Client: A phenylalanine on a helical surface rich in acidic side chains marks this site on the Immunity protein 30 domain-containing protein from Exiguobacterium.

The target is: MSMEHTYLMTLIEMNRYAKAKTLFETYDIHEITEELIGDAFDHETDILYQFVCYLIEQKETVKLHELAFGLLMHPFCHYDRAYYLAYDHVQRTVALTHRQDVAFLEYLLFLAEVPDQVTPKQEALAVANEILWMEPKNQIAKDFLKEMN

The starting minibinder, 69 residues long, is: MVWRLRFLEYDIIVEKDGDTLFVVLRKGDDTARMIVFPDGSEVAEFSNLRTAARKYRYLKYYADLFAGR

Modelled complex:
């Protein structure tokens, strides 16, 4: 755990969200996303997810929704409907990218495969074909369609 | 049966052969692998022991997601 992230987490635990936001915005978003999601596999992150939702309310971005998705997809998540919340975040990334970023479409296929099978089957089939239209050799979509047969 | 995900520079692959699960997490040369046998026993291998505990939880999480599939 980074010493810088310790202070961020302290502010979040104290409900100092405005100050935590200011500090969060000083980090490179790619680097802090990797660090926080890595920490989610070591520590409980429910308060962190709530903070990320606050950030999204202030300014919605694709990167914040991807962070929220990653925080929901870990062994220490205590939300009963975590995969359904993750689906909602992925749908926002898909909309914000105008369905042109294959990575977020791939997340919808994954959510069709989790135990809750959150992405409906008909939507997942359409998404897999949409991916192959953009990337004909995409192995994730190819394997998904193969397993459906 | 095979399931794949690309997430945060990780390639995640889960393969089921009968009742045996194989899980791989790969980020460049950094790999972690797990086999879960039909009797529930497991073996795991890590290329970077400094992060093994974290990656074990990753492997177990993905194995458990697909164990009943």
């Amino acid at each position: 755990m980074s010493m810088e992230h310790t202070y961020l987490m302290t502010l979040i635990e104290m409900n100092r969200y405005a100050k935590a936001k200011t500090l969060f915005e000083t980090y490179d978003i790619h680097e802090i996303t990797e660090e926080l999601i890595g920490d989610a596999f070591d520590h409980e992150t429910d308060i962190l997810y709530q903070f990320v939702c606050y950030l999204i309310e202030q300014k919605e971005t694709v990167k914040l929704h991807e962070l929220a998705f990653g925080l929901l997809m870990h062994p220490f998540c205590h939300y009963d409907r975590a995969y359904y919340l993750a689906y909602d975040h992925v749908q926002r990334t898909v909309a914000l990218t105008h369905r042109q970023d294959v990575a977020f479409l791939e997340y919808l296929l994954f959510l069709a495969e989790v135990p809750d099978q959150v992405t409906p089957k008909q939507e997942a089939l359409a998404v897999a074909n949409e991916i192959l239209w953009m990337e004909p050799k995409n192995q994730i979509a190819k394997d998904f369609l193969k397993e459906m047969n | 049966m095979v399931w794949r995900l690309r997430f945060l520079e990780y390639d995640i692959i889960v393969e089921k052969d009968g009742d045996t699960l194989f899980v791989v997490l790969r980020k460049g040369d950094d790999t972690a692998r797990m086999i879960v046998f039909p009797d529930g026993s497991e073996v795991a291998e890590f290329s970077n022991l400094r992060t093994a505990a974290r990656k074990y939880r990753y492997l177990k999480y993905y194995a458990d997601l697909f164990a009943g599939r």

How do they meet?

Consultant: That phenylalanine is the target's F110, touched by L5 from the binder's first strand and by Y62, L65 and F66 from its helix. Binder arginines pair with the surrounding acids. The structures and outcomes here all come from structure prediction, with no binding measured.

Client: If the binder carries R4D in the first strand and Y61L and L65V in the helix, does binding get stronger?

Consultant: No, it is predicted to weaken greatly. In the parent, meaning the best design so far, R4 forms a salt bridge with target D143, Y61 hydrogen-bonds to target Y83, and L65 rests against target F110, V114 and P115. The variant has no reliable placement. Charge repulsion and lost packing could both contribute.

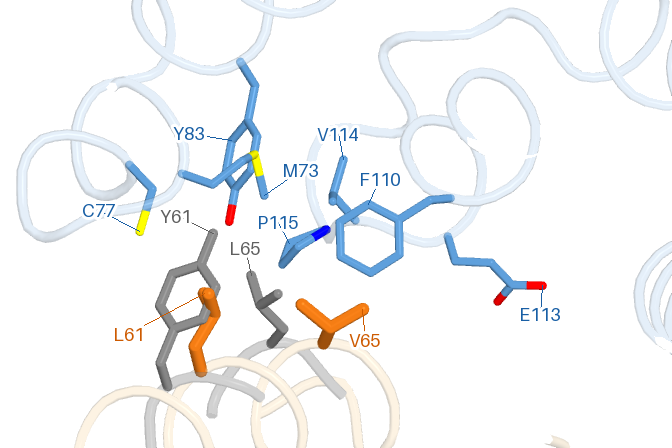
Y61L and L65V near target M73, Y83, F110 and P115, with old side chains gray, new ones orange and target residues blue. Throughout, dashed lines are the polar contacts of just the one model drawn; a bond that most other predictions lack is treated as absent in the text.

Client: Any binding penalty from V2Y, L8Y and L65Y?

Consultant: Yes, a large predicted penalty. The parent's V2 backbone bonds to target E147, its loop residue L8 touches target I37, and L65 lies against target F110. Tyrosines may be too bulky somewhere here, but the modelled complex is too uncertain to say where.

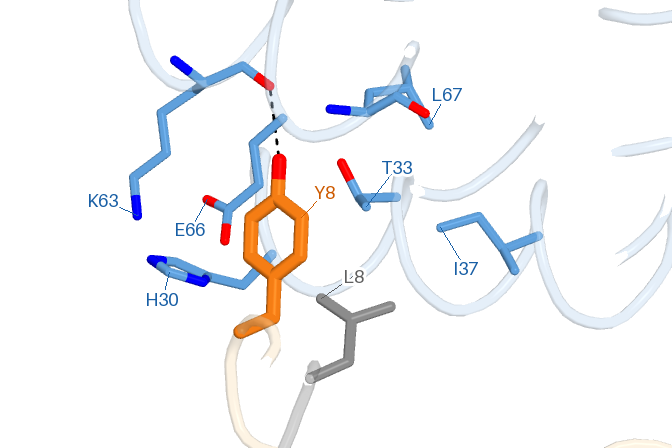
L8Y beside target T33, I37 and E66.

Client: What are R4Y, E9N and R57W likely to do to binding?

Consultant: Likely diminish it. Binder Y4 keeps contact with target I140 but loses the bridge to D143, and N9 in the loop only grazes target E34. On the binder's helix, R57 engages target F41, D42 and F76, whereas tryptophan finds no lasting partner. Binder L8 also leaves target I37. No single mutation can be blamed.

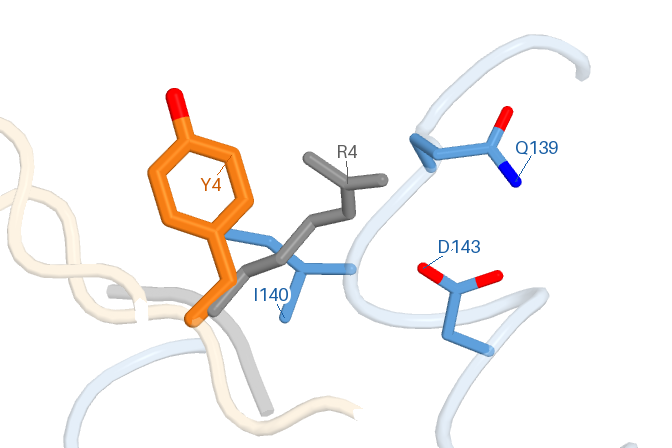
R4Y beside target Q139, I140 and D143.

Client: Is the variant with F7L, E9L and L65I an upgrade or a downgrade?

Consultant: A predicted downgrade. The parent's F7, on the first strand, nestles among target I37, F69, G70 and Y107. Leucine there reaches F110 but gives up I37 and G70. Binder L9 now rests on target E34, while I65 merely brushes target Y83 and F110. Looser packing at 7 and 65 is a plausible cause.

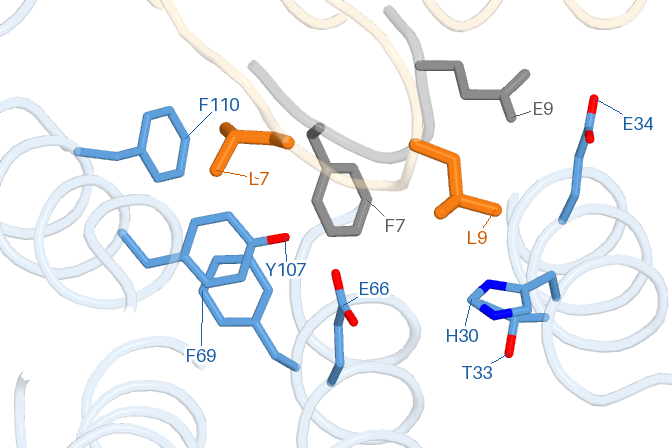
F7L and E9L with target E34, F69, Y107 and F110.

Client: Is the variant with F7I, L8Y and R57Y predicted to be the better binder?

Consultant: No, predicted far worse. It trades the binder's F7 ring for a branched side chain, enlarges its neighbour beside target I37, and removes the charge facing target D42. No dependable complex emerges, so the new contacts are unknown.

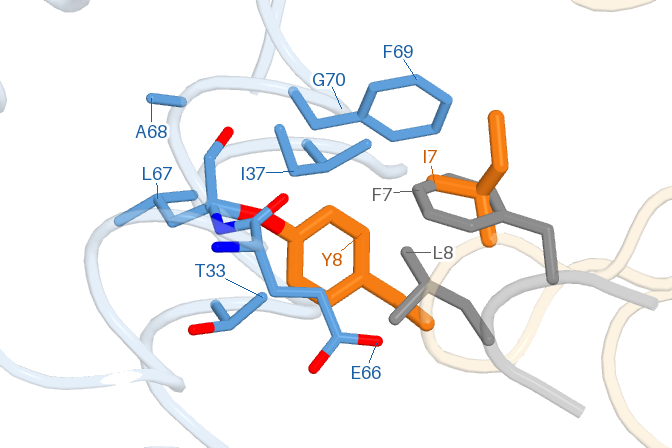
L8Y and F7I near target I37, E66, F69 and G70.

Client: Which direction does affinity move with R6V, Y58E and L65I?

Consultant: Sharply downward, in the prediction. The parent's R6 bridges from the strand to target E106 and E135, and Y58 leans from the helix onto target F41. The variant has no settled position. Removing a positive charge and adding a negative one may suit this acidic surface poorly, and I65 may fit less well than leucine.

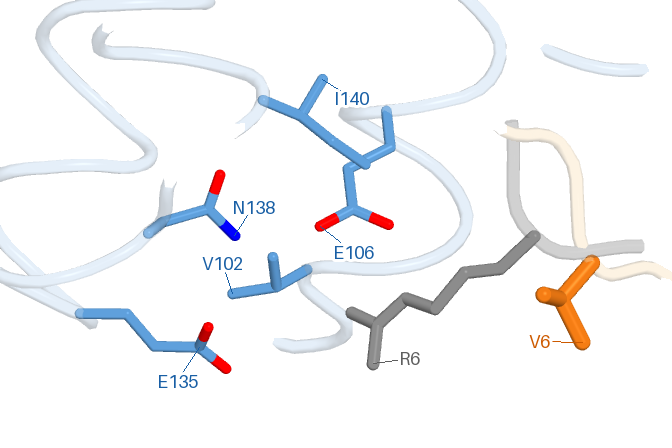
R6V with target E106, E135 and I140.

Client: If the binder carries F7R alone, does binding get stronger?

Consultant: No, it is expected to weaken drastically, and the binder no longer docks convincingly. This round isolates position 7. Phenylalanine fills a largely nonpolar patch around target I37, F69 and Y107, where arginine presumably cannot make up for pulling its charge out of water.

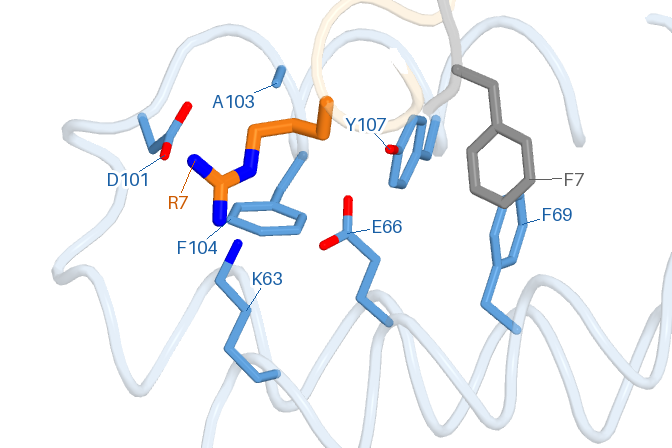
F7R, laid onto the parent's pose, near target E66, F69 and Y107.

Client: Any binding penalty from M1G, V2S and Y58R?

Consultant: None predicted, and no bonus either, so the parent stays. Binder G1 retains little of methionine's contact with target E147, but S2 keeps the backbone hydrogen bond there, which needs no particular side chain. R58 lies against target F41 as tyrosine does, suggesting that its long side chain can stand in for the ring. Binder E9 also gains contact with target H30.

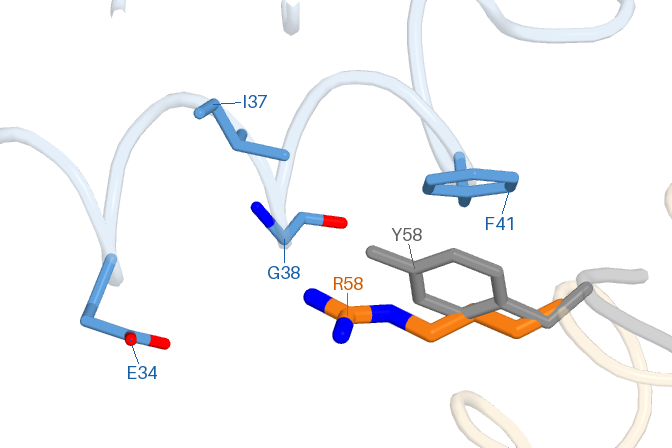
Y58R beside target I37, G38 and F41.

Client: What's R57S likely to do to binding?

Consultant: Likely nothing, and it is not kept. Serine still touches target F41 and replaces the salt bridge to D42 with a hydrogen bond, though contact with F76 goes. A small polar residue seems sufficient here.

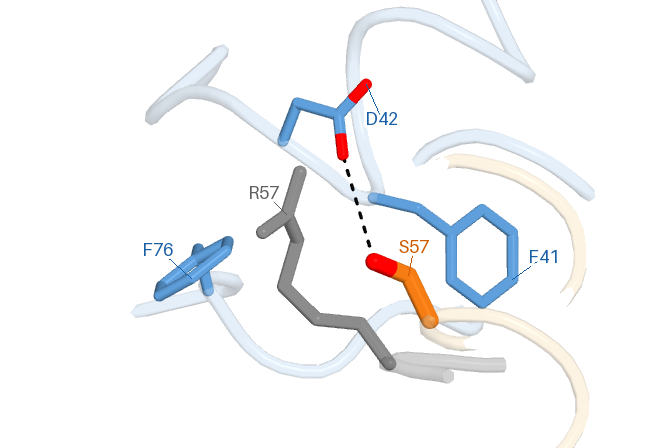
R57S with target F41, D42 and F76.

Client: Is the variant with F7K, E9Y and R69Q an upgrade or a downgrade?

Consultant: A severe downgrade, as computed. It puts charge at binder position 7, adds bulk near target E34, and removes the terminal R69's salt bridge to target E113. There is no trustworthy arrangement to inspect, but by analogy with F7R, the lysine alone could be enough.

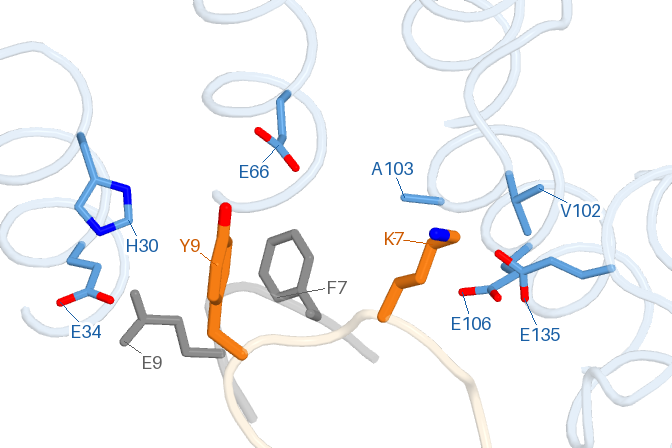
F7K and E9Y, laid onto the parent's pose, near target H30, E34, E66 and E106.

Client: Do M1Y, R4T and F7G, all on the first strand, make a better predicted binder?

Consultant: No, a far worse one, with no clear docking position predicted. Glycine leaves nothing to fill the space beside target F69 and Y107, threonine cannot form a salt bridge with target D143, and tyrosine adds a ring near target E147. I suspect the missing F7 ring most, though this round does not isolate it.

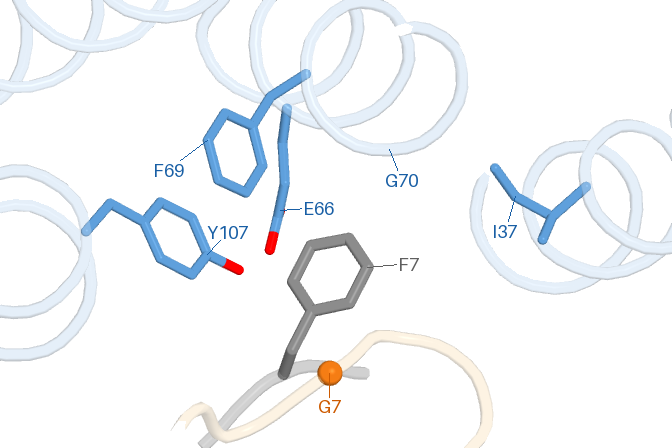
F7G with target I37, F69, G70 and Y107.

Client: Which direction does affinity move with W3R, R4Y and E9D?

Consultant: Upward, by prediction, and this variant becomes the parent. Binder W3 hydrogen-bonds to target E113, whereas R3 forms salt bridges with both E113 and E147. Y4 gives up target D143 but stays against Q139 and I140. Binder E9 sits near the like-charged target E34, while the shorter D9 hydrogen-bonds to target H30.

Elsewhere, binder F7 gains target H74 and the L8 backbone bonds to target Y107, although binder R6 loses its bridge to E135. Better charge matching is a reasonable explanation, but the credit belongs to the set, especially as R4Y also appears in an earlier losing variant.

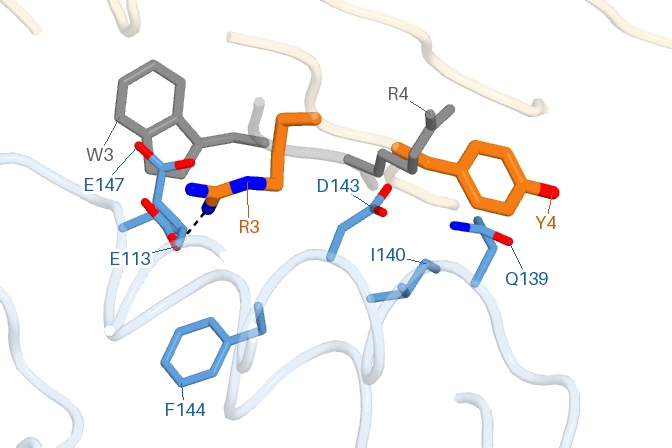
R4Y and W3R with target E113, Q139, I140 and E147.

Client: If this parent carries M1K, does binding get stronger?

Consultant: No, modelled binding weakens instead. M1 has no stable contact in this parent. Lysine reaches target E147, while binder R3 loses its bridge to that residue and Y4 leaves target Q139. The two positive side chains may be competing for one acid.

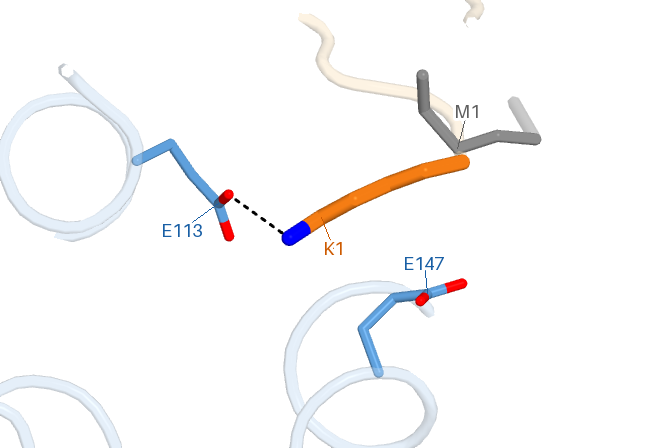
M1K near target E113 and E147.

Client: Any binding penalty from R54H, in the helix?

Consultant: Neither penalty nor bonus is predicted, so arginine stays. Histidine remains against target G38 and turns the salt bridge with D39 into a hydrogen bond. Binder Y58 and Y61 shed some packing. As at 57, a polar contact seems to serve about as well as a charged pair.

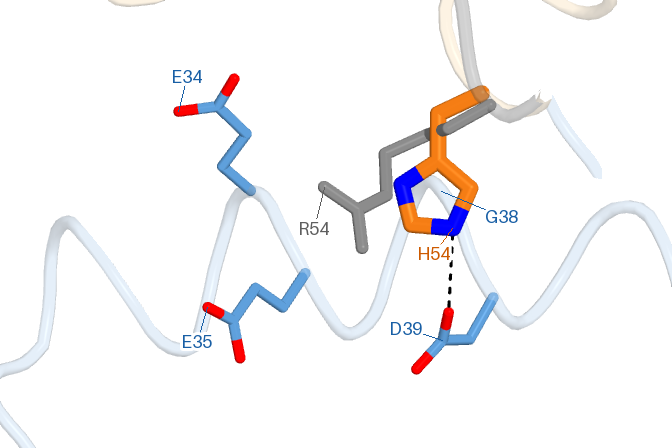
R54H with target E35, G38 and D39.

Client: What's L5Y likely to do to binding?

Consultant: Likely very little, and the parent is unchanged. Tyrosine keeps leucine's contact with target F110 and adds a hydrogen bond to E113, while binder F7 gains target M73. The added contacts bring no evident benefit, perhaps because the new bond only replaces bonds to water.

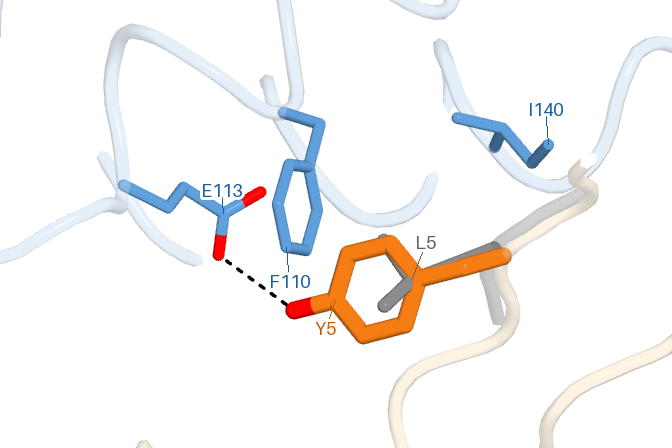
L5Y beside target F110, E113 and I140.

Client: Is L5I an upgrade or a downgrade?

Consultant: A predicted upgrade, and it is carried forward. Isoleucine touches target F110 just as leucine does. Binder R54 gains a salt bridge to target E35, while L8 loses target E34 and Y58 loses target I37 and G38. These contacts don't clearly explain the gain. Isoleucine's branching near the backbone favors strands, so it may steady this one.

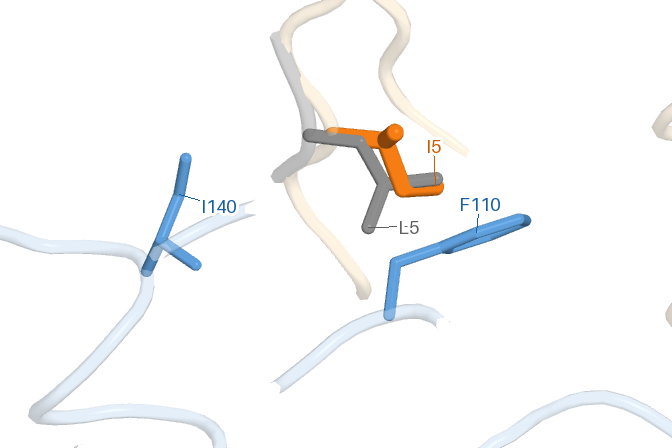
L5I beside target F110 and I140.

Client: Is the variant with R3P, D9E and F66V predicted to be the better binder?

Consultant: No, predicted much worse, and it cannot be placed with any assurance. Proline removes the bridges to target E113 and E147 and tends to disrupt strands. Glutamate lengthens the side chain that bonds to target H30, and valine replaces a helix residue that only skims target F110. Proline is the likeliest culprit, but the effects cannot be separated.

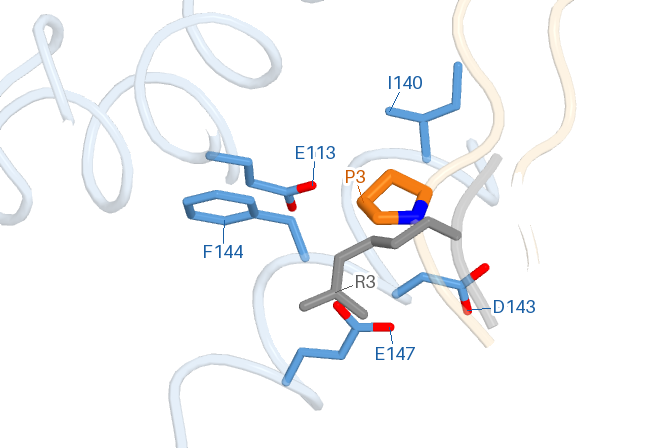
R3P near target E113, F144 and E147.

Client: Which design comes out best overall?

Consultant: The one carrying W3R, R4Y, L5I and E9D. It is predicted to bind far better than the start, with a confidently modelled interface.

Its sequence is: MVRYIRFLDYDIIVEKDGDTLFVVLRKGDDTARMIVFPDGSEVAEFSNLRTAARKYRYLKYYADLFAGR

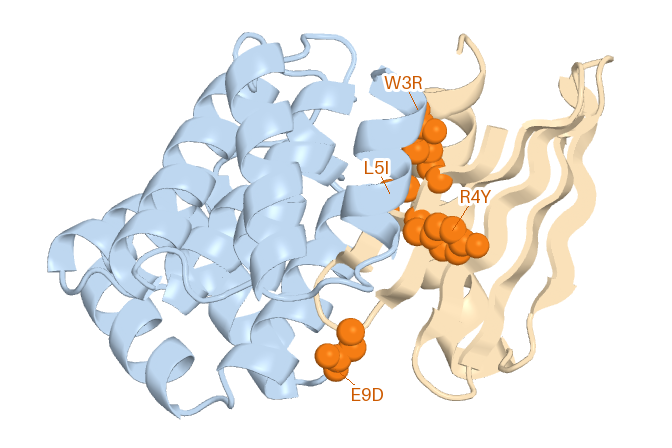
The whole final complex, target pale blue and binder pale orange, with the side chains from W3R, R4Y, L5I and E9D as orange spheres.

Client: So what does this target want from a binder?

Consultant: The predictions favor a nonpolar centre with well-placed charges around it. They favor phenylalanine at binder position 7, against target I37, F69, G70 and Y107; every variant replacing it fares worse, though only arginine is tried alone. At target F110, they prefer isoleucine at binder position 5 to leucine or tyrosine. The helix adds L65 against F110 and the rings of Y61 and Y62 around target H74, though none is tested singly.

Around that centre, the favored combination has R3 between target E113 and E147, Y4 against target I140, and a short D9 bonding to target H30. Binder positions 54 and 57 accept histidine and serine respectively, which keep polar contacts with target D39 and D42, and 58 appears to accept arginine.

The predictions argue against charging or shrinking position 7, and against a lysine at 1 alongside R3. More tentatively, since these come only in combinations, they discourage proline at 3, replacing L65, and acids at 4 or 58 facing an already acidic target.